Engineer: What is the target, and where is the site?

Analyst: It is a BON domain-containing protein from a Planctomycetales bacterium, possibly just one domain of it. The site spans helical surface and neighbouring loops. Every structure and binding outcome here is computed, not measured.

Engineer: The target sequence is: MSRMPAVTARPNVDRPHAPYHDSPTTNGTVERIAEQAEKNLRDSPYLVLRNVLCDFDGHVLTLRGRLPSFHMKQVAQTIVGNLEAVQRVDNRIEVHSCH

The starting binder, a nanobody, is: QVQLQESGGGLVQAGGSLRLSCAASGNTFNIDFMGWYRQAPGKERELVASISSEGYTVYADSVKGRFTISRDNAKNTVYLQMNSLKPEDTAVYYCAALVLLGGGYDDPYGDYTEYWGQGTQVTVSS

A model of the two together, with the target as the first chain:
Amino acid sequence: MSRMPAVTARPNVDRPHAPYHDSPTTNGTVERIAEQAEKNLRDSPYLVLRNVLCDFDGHVLTLRGRLPSFHMKQVAQTIVGNLEAVQRVDNRIEVHSCH
Amino acid sequence: QVQLQESGGGLVQAGGSLRLSCAASGNTFNIDFMGWYRQAPGKERELVASISSEGYTVYADSVKGRFTISRDNAKNTVYLQMNSLKPEDTAVYYCAALVLLGGGYDDPYGDYTEYWGQGTQVTVSS
């Protein structure tokens, strides 16, 4: 058997835990959307995107952090904006470009 | 130094198709990914699609299922196949290339240089 860590490369162990209600929109759902957004960024092949933090208020997902280019800022926004529950992205990422 | 040349824009009826091409020349060995942006009059430039050298793709939600990005690494050329075009797709489409010059994958301030084409007009009439 290959040696896999018994825990987790997987962010799922970071999931908060909160008990779900049958409602499609609960406090746990808001927290899971932010966690899923951060997971999608971490799972991309662009390692700099792992530096992006997400906060979700139920409608607007806010992105914060620093990225090395405008293109990477837009890639981050596109990845998280594809989540169904996200109506708007407030992209507050700061760009530090070498040009 | 990288130069980008777009082609394939034009006028098309709603429901029609166009294929954009963007050829990169110059020092192309360090191109990490290429992509397409668009800018309609009075709007901000937005990412339409990007593709990494290994084939990882990202699409704006507004174009998913209709647009396909592809890349020929041997020719350093990226393509955007645009199907089922709508009047709201009308914009100037810009090619972009991103070159990683330094820094590690874990460095949040890695040195990237962005290169942009001059743009090609796509007009979708209703």

Both chains are numbered sequentially. What does S50R do in the binder's CDR2?

Analyst: It is predicted to be harmful. Neither the start nor this mutant has a reliable pose, so no contact explains it. The start remains the baseline.

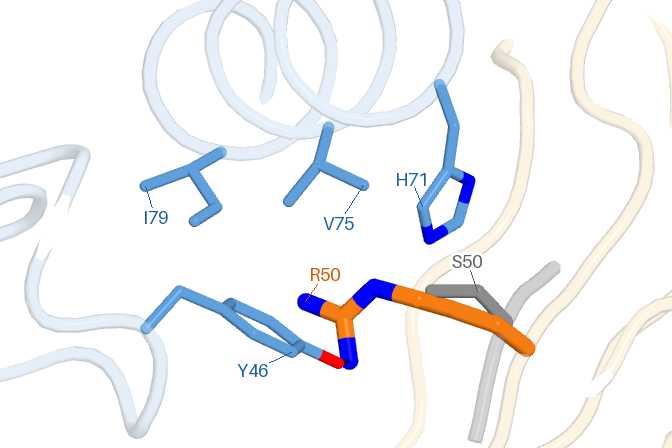
S50R near target Tyr46, His71, Val75 and Ile79, with the old side chain gray, the new one orange and target residues blue. The close-ups each come from a single predicted structure, whose polar contacts are dashed; the discussion ignores those that don't recur across predictions.

Engineer: And P108T, in CDR3?

Analyst: This edit is also predicted to be harmful, and is dropped. Threonine frees a backbone that proline restrains, but with both poses uncertain, the cause is unknown.

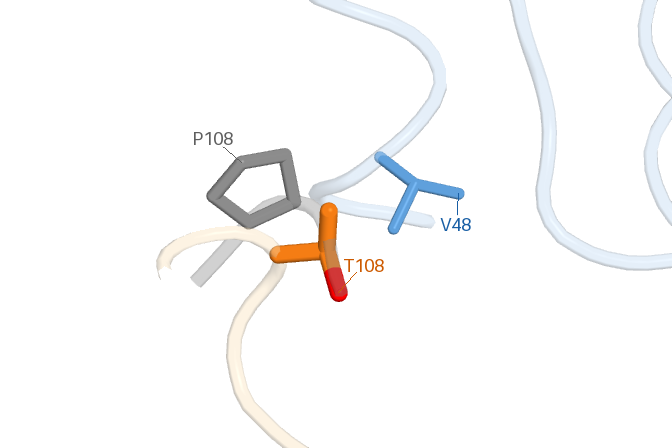
P108T near target Val48, with the old binder laid onto the new pose.

Engineer: What about F33M, in CDR1?

Analyst: F33M is predicted to be helpful. A credible pose emerges, with Met33 against target Tyr46, His71 and Met72. A flexible hydrophobic chain may fit among them more easily than a rigid ring. This mutant becomes the baseline.

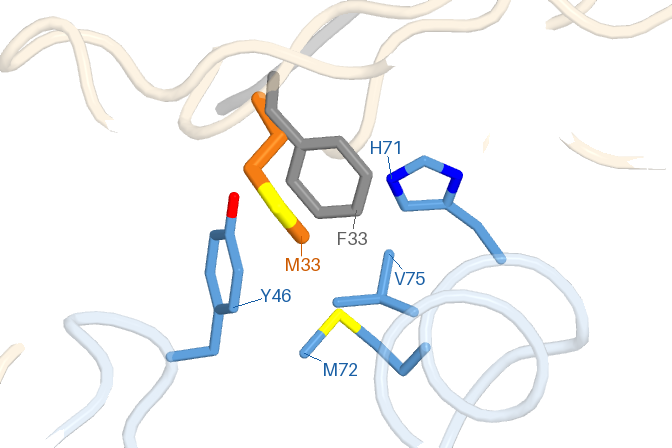
F33M with target Tyr46, His71, Met72 and Val75.

Engineer: How does D106F fare in CDR3?

Analyst: It is predicted to be harmless, with no real gain. Aspartate and phenylalanine both rest against target Leu47, and binder Met33 now reaches target Val75. Extra hydrophobic surface seems to earn nothing here, so Asp106 stays.

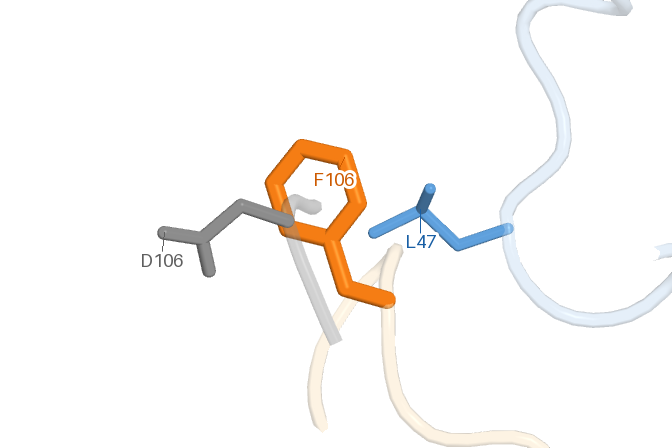
D106F beside target Leu47.

Engineer: What happens with Y56V, in CDR2?

Analyst: The prediction is that it is harmful. Tyrosine lies against target Pro45 and Tyr46, while valine reaches only Pro45. Binder Val58 picks up the Tyr46 contact, but apparently cannot replace the broad ring. Tyr56 is kept.

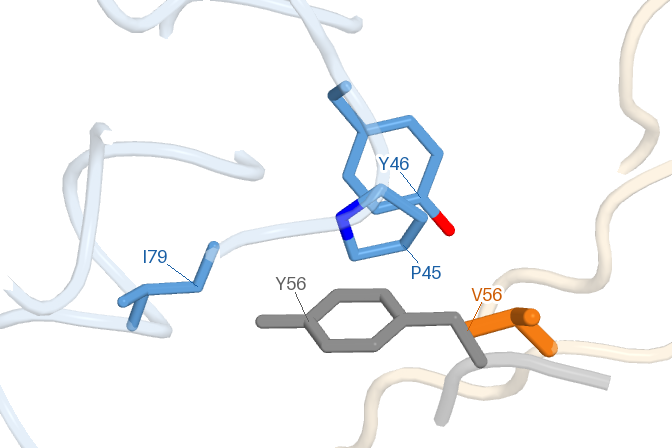
Y56V with target Pro45, Tyr46 and Ile79.

Engineer: And S50T?

Analyst: That one is predicted to be harmless, leaving things about level. Serine only grazes target Tyr46, His71 and Val75. Threonine settles against His71, and binder Thr113 meets target His99. An added methyl seems tolerable, but the baseline keeps serine.

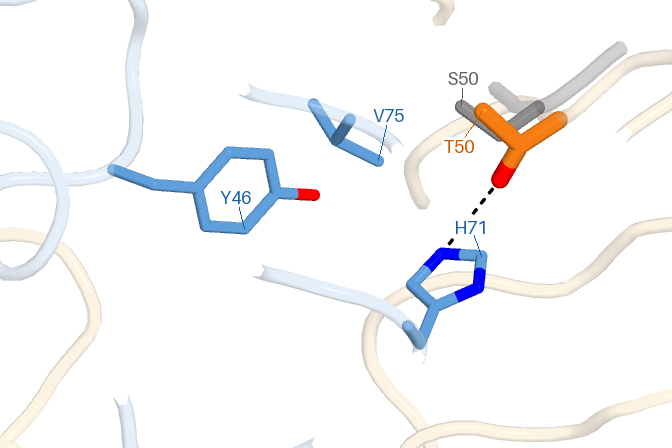
S50T with target Tyr46, His71 and Val75.

Engineer: What does S52Y do, also in CDR2?

Analyst: It is predicted to be very harmful. Ser52 sits against target Tyr46, and with tyrosine there the binder has no dependable pose. The ring probably lacks room, and the edit is discarded.

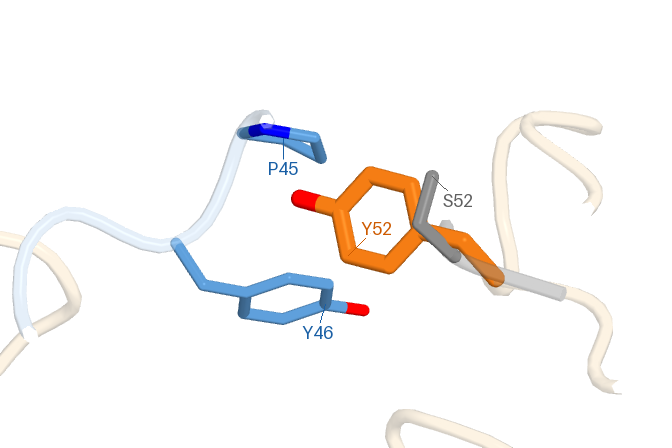
S52Y near target Pro45 and Tyr46.

Engineer: What about Y112K, in CDR3?

Analyst: Lysine is predicted to be harmful. Tyr112 leans on target Pro68, whereas the mutant cannot be placed with confidence. Aromatic faces pair well with proline, and a flexible charged chain is likely a poor substitute. Tyr112 stays.

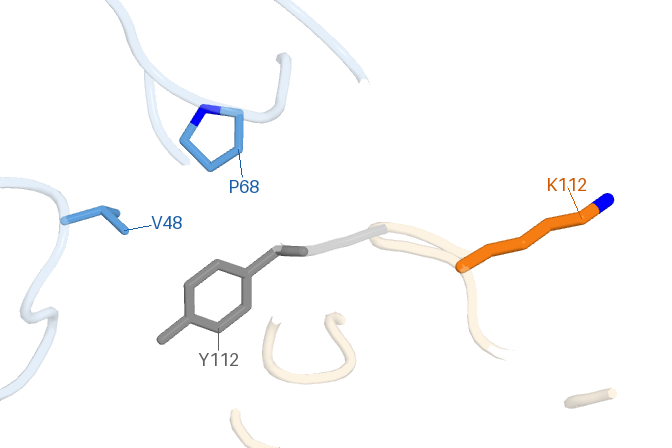
Y112K near target Val48 and Pro68, with the mutant laid onto the earlier design's pose.

Engineer: And Y105H, in the same loop?

Analyst: Y105H is predicted to be very helpful. Tyrosine merely brushes target Leu47. Histidine nestles against target Tyr46, and its backbone hydrogen-bonds to that of Leu47. Binder Asp32 gains contact and a hydrogen bond with Tyr46, while Ser50 bonds to target His71. The smaller ring may let the loop seat closer. The baseline is now F33M+Y105H.

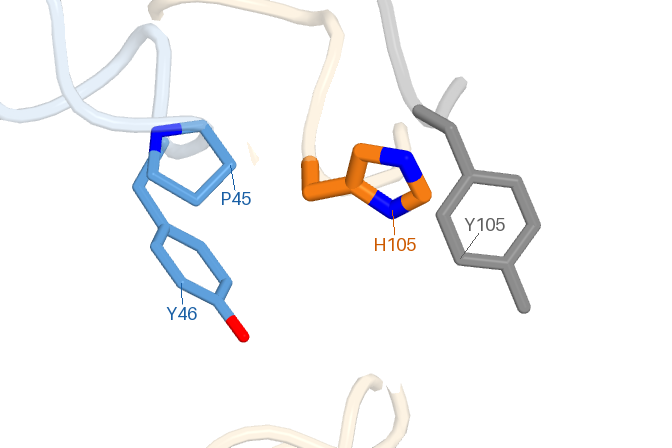
Y105H with target Pro45 and Tyr46.

Engineer: How does Y112F compare with that?

Analyst: It is predicted to be harmless, with little difference. Phenylalanine keeps tyrosine's contacts with target Pro68 and Met72 and adds Tyr46. Meanwhile, binder Met33 loses Met72, and Glu114 loses its bond to the target His71 backbone. The hydroxyl looks dispensable, but the baseline is unchanged.

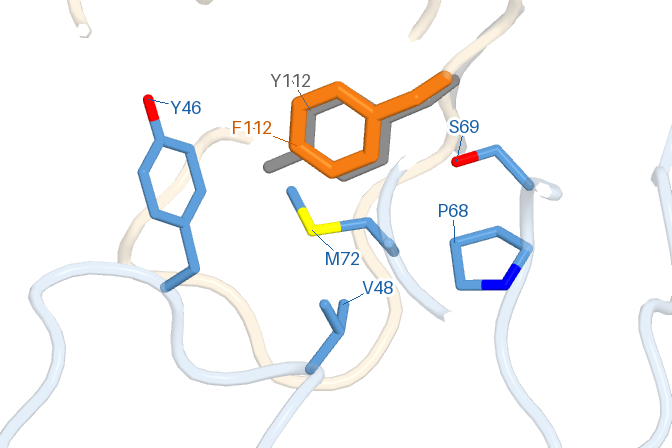
Y112F with target Tyr46, Val48, Pro68, Ser69 and Met72.

Engineer: What does S52L do?

Analyst: Leucine is predicted to be severely harmful. It touches target Pro45 as well as serine's partner Tyr46, but binder Asp32, Tyr56 and Leu101 lose contacts with target Tyr46, Ser44 and His99, respectively. Its bulk may shift the binder, so Ser52 remains.

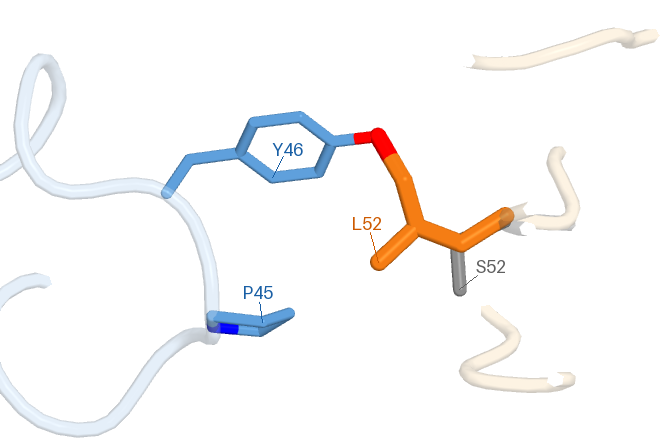
S52L with target Pro45 and Tyr46.

Engineer: And Y112W?

Analyst: The edit is predicted to be harmless, offering no advantage, and is not adopted. Like tyrosine, tryptophan covers target Pro68 and Met72. Binder Asp106 and Glu114 gain contacts with target Leu47 and Ser69, while Asp32 and Leu101 let go of Tyr46 and His99. Having an aromatic ring seems to matter more than which one.

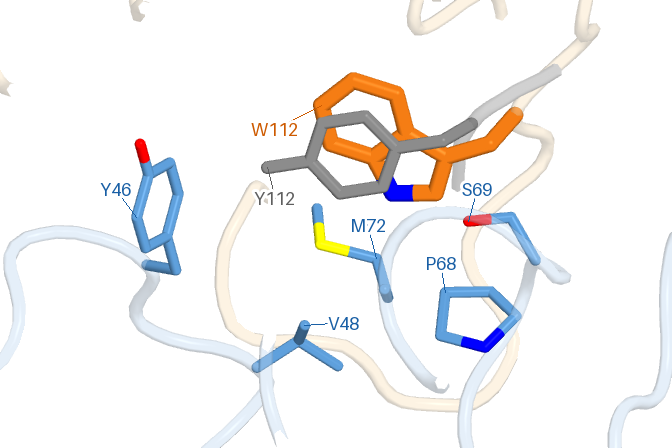
Y112W with target Tyr46, Val48, Pro68, Ser69 and Met72.

Engineer: What about S52F?

Analyst: It is predicted to be strongly harmful. Phenylalanine extends beyond target Tyr46 to Pro45 and Val75, and the binder's own Leu47 meets target Thr78. However, binder Pro108 loses both target Leu47 and its backbone bond to Asn51. Tyrosine, leucine and phenylalanine all fare badly, suggesting a size limit, so serine stays.

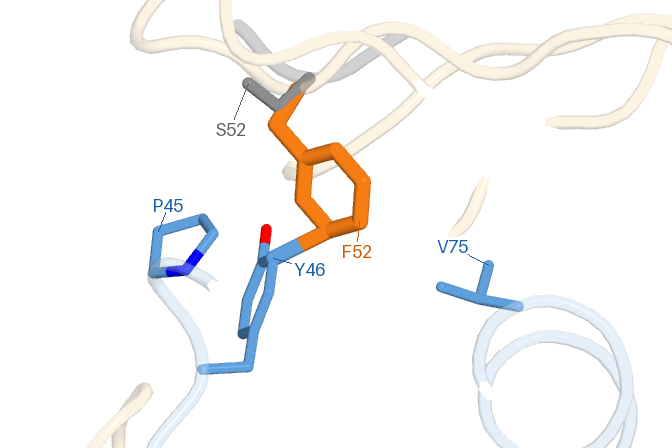
S52F with target Pro45, Tyr46 and Val75.

Engineer: How does G110D fare in CDR3?

Analyst: G110D is predicted to be very harmful. Both residues only skim target Val48 and Pro68. Binder Tyr56 and Glu114 gain contacts, but the hydrogen bonds from Asp32 to target Tyr46 and from Ser50 to His71 disappear. The loop may need glycine's flexibility, or dislike charge beside nonpolar residues. Gly110 is retained.

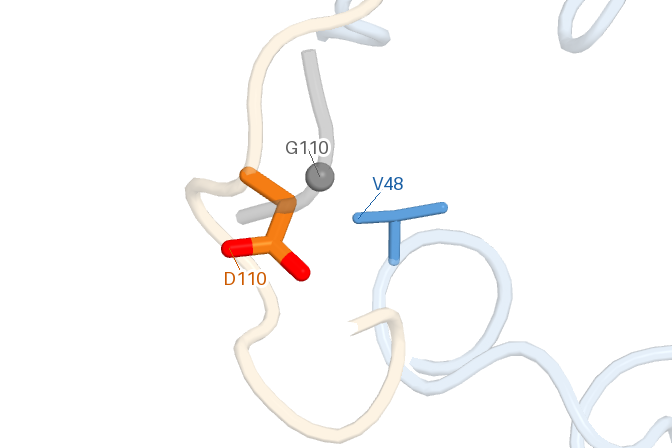
G110D near target Val48.

Engineer: And S50D?

Analyst: It is predicted to be highly harmful. Aspartate keeps serine's bond to target His71, adds one to Tyr46 and touches Val75. Other contacts form too, including a backbone bond between binder His105 and target Val48, but Asp32 and His105 both lose their hold on Tyr46. Partly burying a charge may cost more than the new bonds repay, consistent with arginine faring poorly and threonine being tolerated. Ser50 stays.

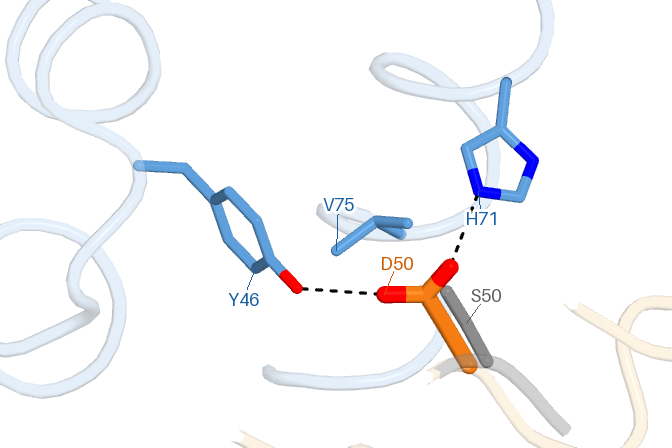
S50D with target Tyr46, His71 and Val75.

Engineer: What happens with L98Y, in CDR3?

Analyst: Tyrosine here is predicted to be very harmful. Leucine contacts target His71 and Met72, but tyrosine keeps only His71. Binder Asp106 and Tyr109 find contacts, while Asp32 leaves target Tyr46 and Tyr59 loses a backbone bond to Asn82. The ring may be too large for this spot, and Leu98 is kept.

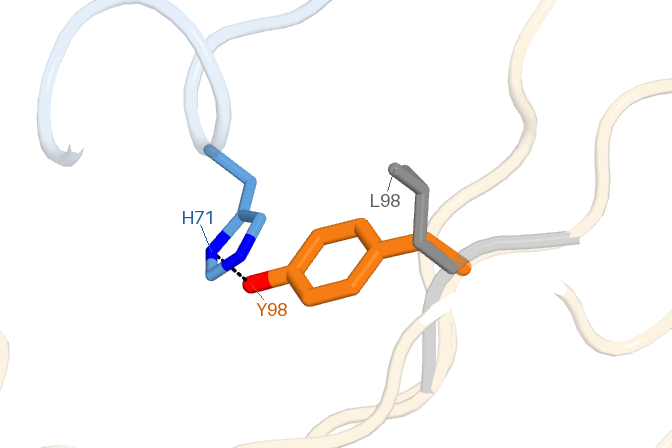
L98Y near target His71, with the old binder laid onto the new pose.

Engineer: And E114D, also in CDR3?

Analyst: It is predicted to be helpful. Glutamate touches target Phe70 and bonds to the His71 backbone. Aspartate hydrogen-bonds to Ser69 and the backbones of Phe70 and His71, while resting against His71. A helix begins here, and the shorter acid probably caps its exposed amides better. Binder His105 also gains target Pro45, and Asp111 bonds to Ser97. This edit is carried forward.

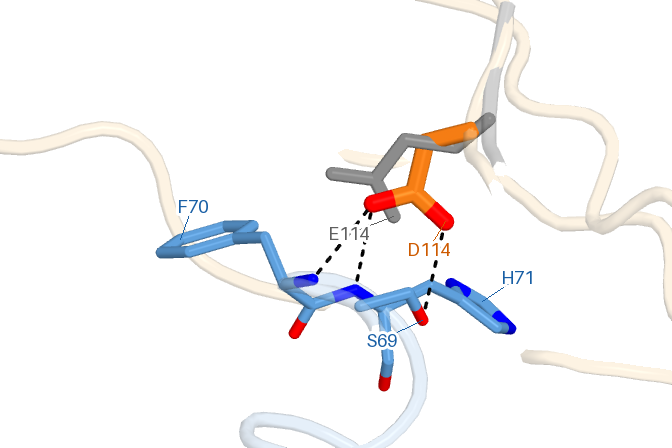
E114D with target Ser69, Phe70 and His71, with the old binder laid onto the new pose.

Engineer: Which design is best overall?

Analyst: F33M+Y105H+E114D, which is predicted to bind far better than the start and has a confidently modelled interface. Its sequence is: QVQLQESGGGLVQAGGSLRLSCAASGNTFNIDMMGWYRQAPGKERELVASISSEGYTVYADSVKGRFTISRDNAKNTVYLQMNSLKPEDTAVYYCAALVLLGGGHDDPYGDYTDYWGQGTQVTVSS

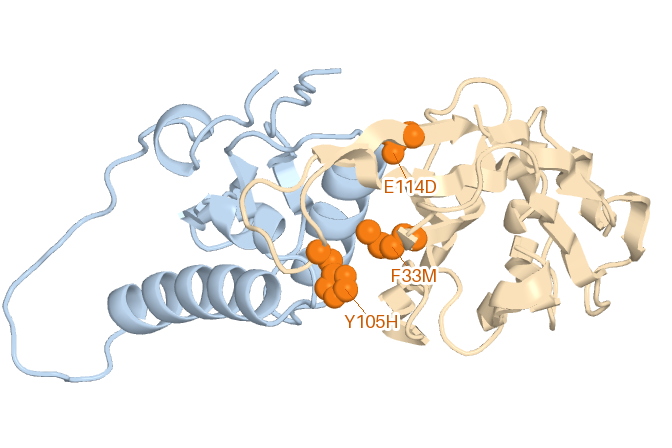
The final complex, with the target pale blue, the binder pale orange and side chains differing from the start as orange spheres.

Engineer: So what does this target want from a binder?

Analyst: The predictions favor a close fit around target Tyr46 and the helix carrying His71. On the binder, that means flexible, hydrophobic Met33 between them, compact His105 beside Tyr46 with a backbone bond to target Leu47, and a short acid at 114 where the helix starts. They also favor tyrosine at 56 against target Pro45, an aromatic at 112 over Pro68 and Met72, leucine at 98, small neutral residues at 50 and 52, and glycine at 110. Binder Asp32 bonds to Tyr46, and framework Tyr37, Leu47 and Trp116 line the helix, though no edit tests these.

The predictions disfavor bulk at binder positions 52 and 98, charge at 50, 110 and 112, and valine at 56. Extra contacts at an edited residue are no guarantee of improvement, especially when its neighbours lose theirs.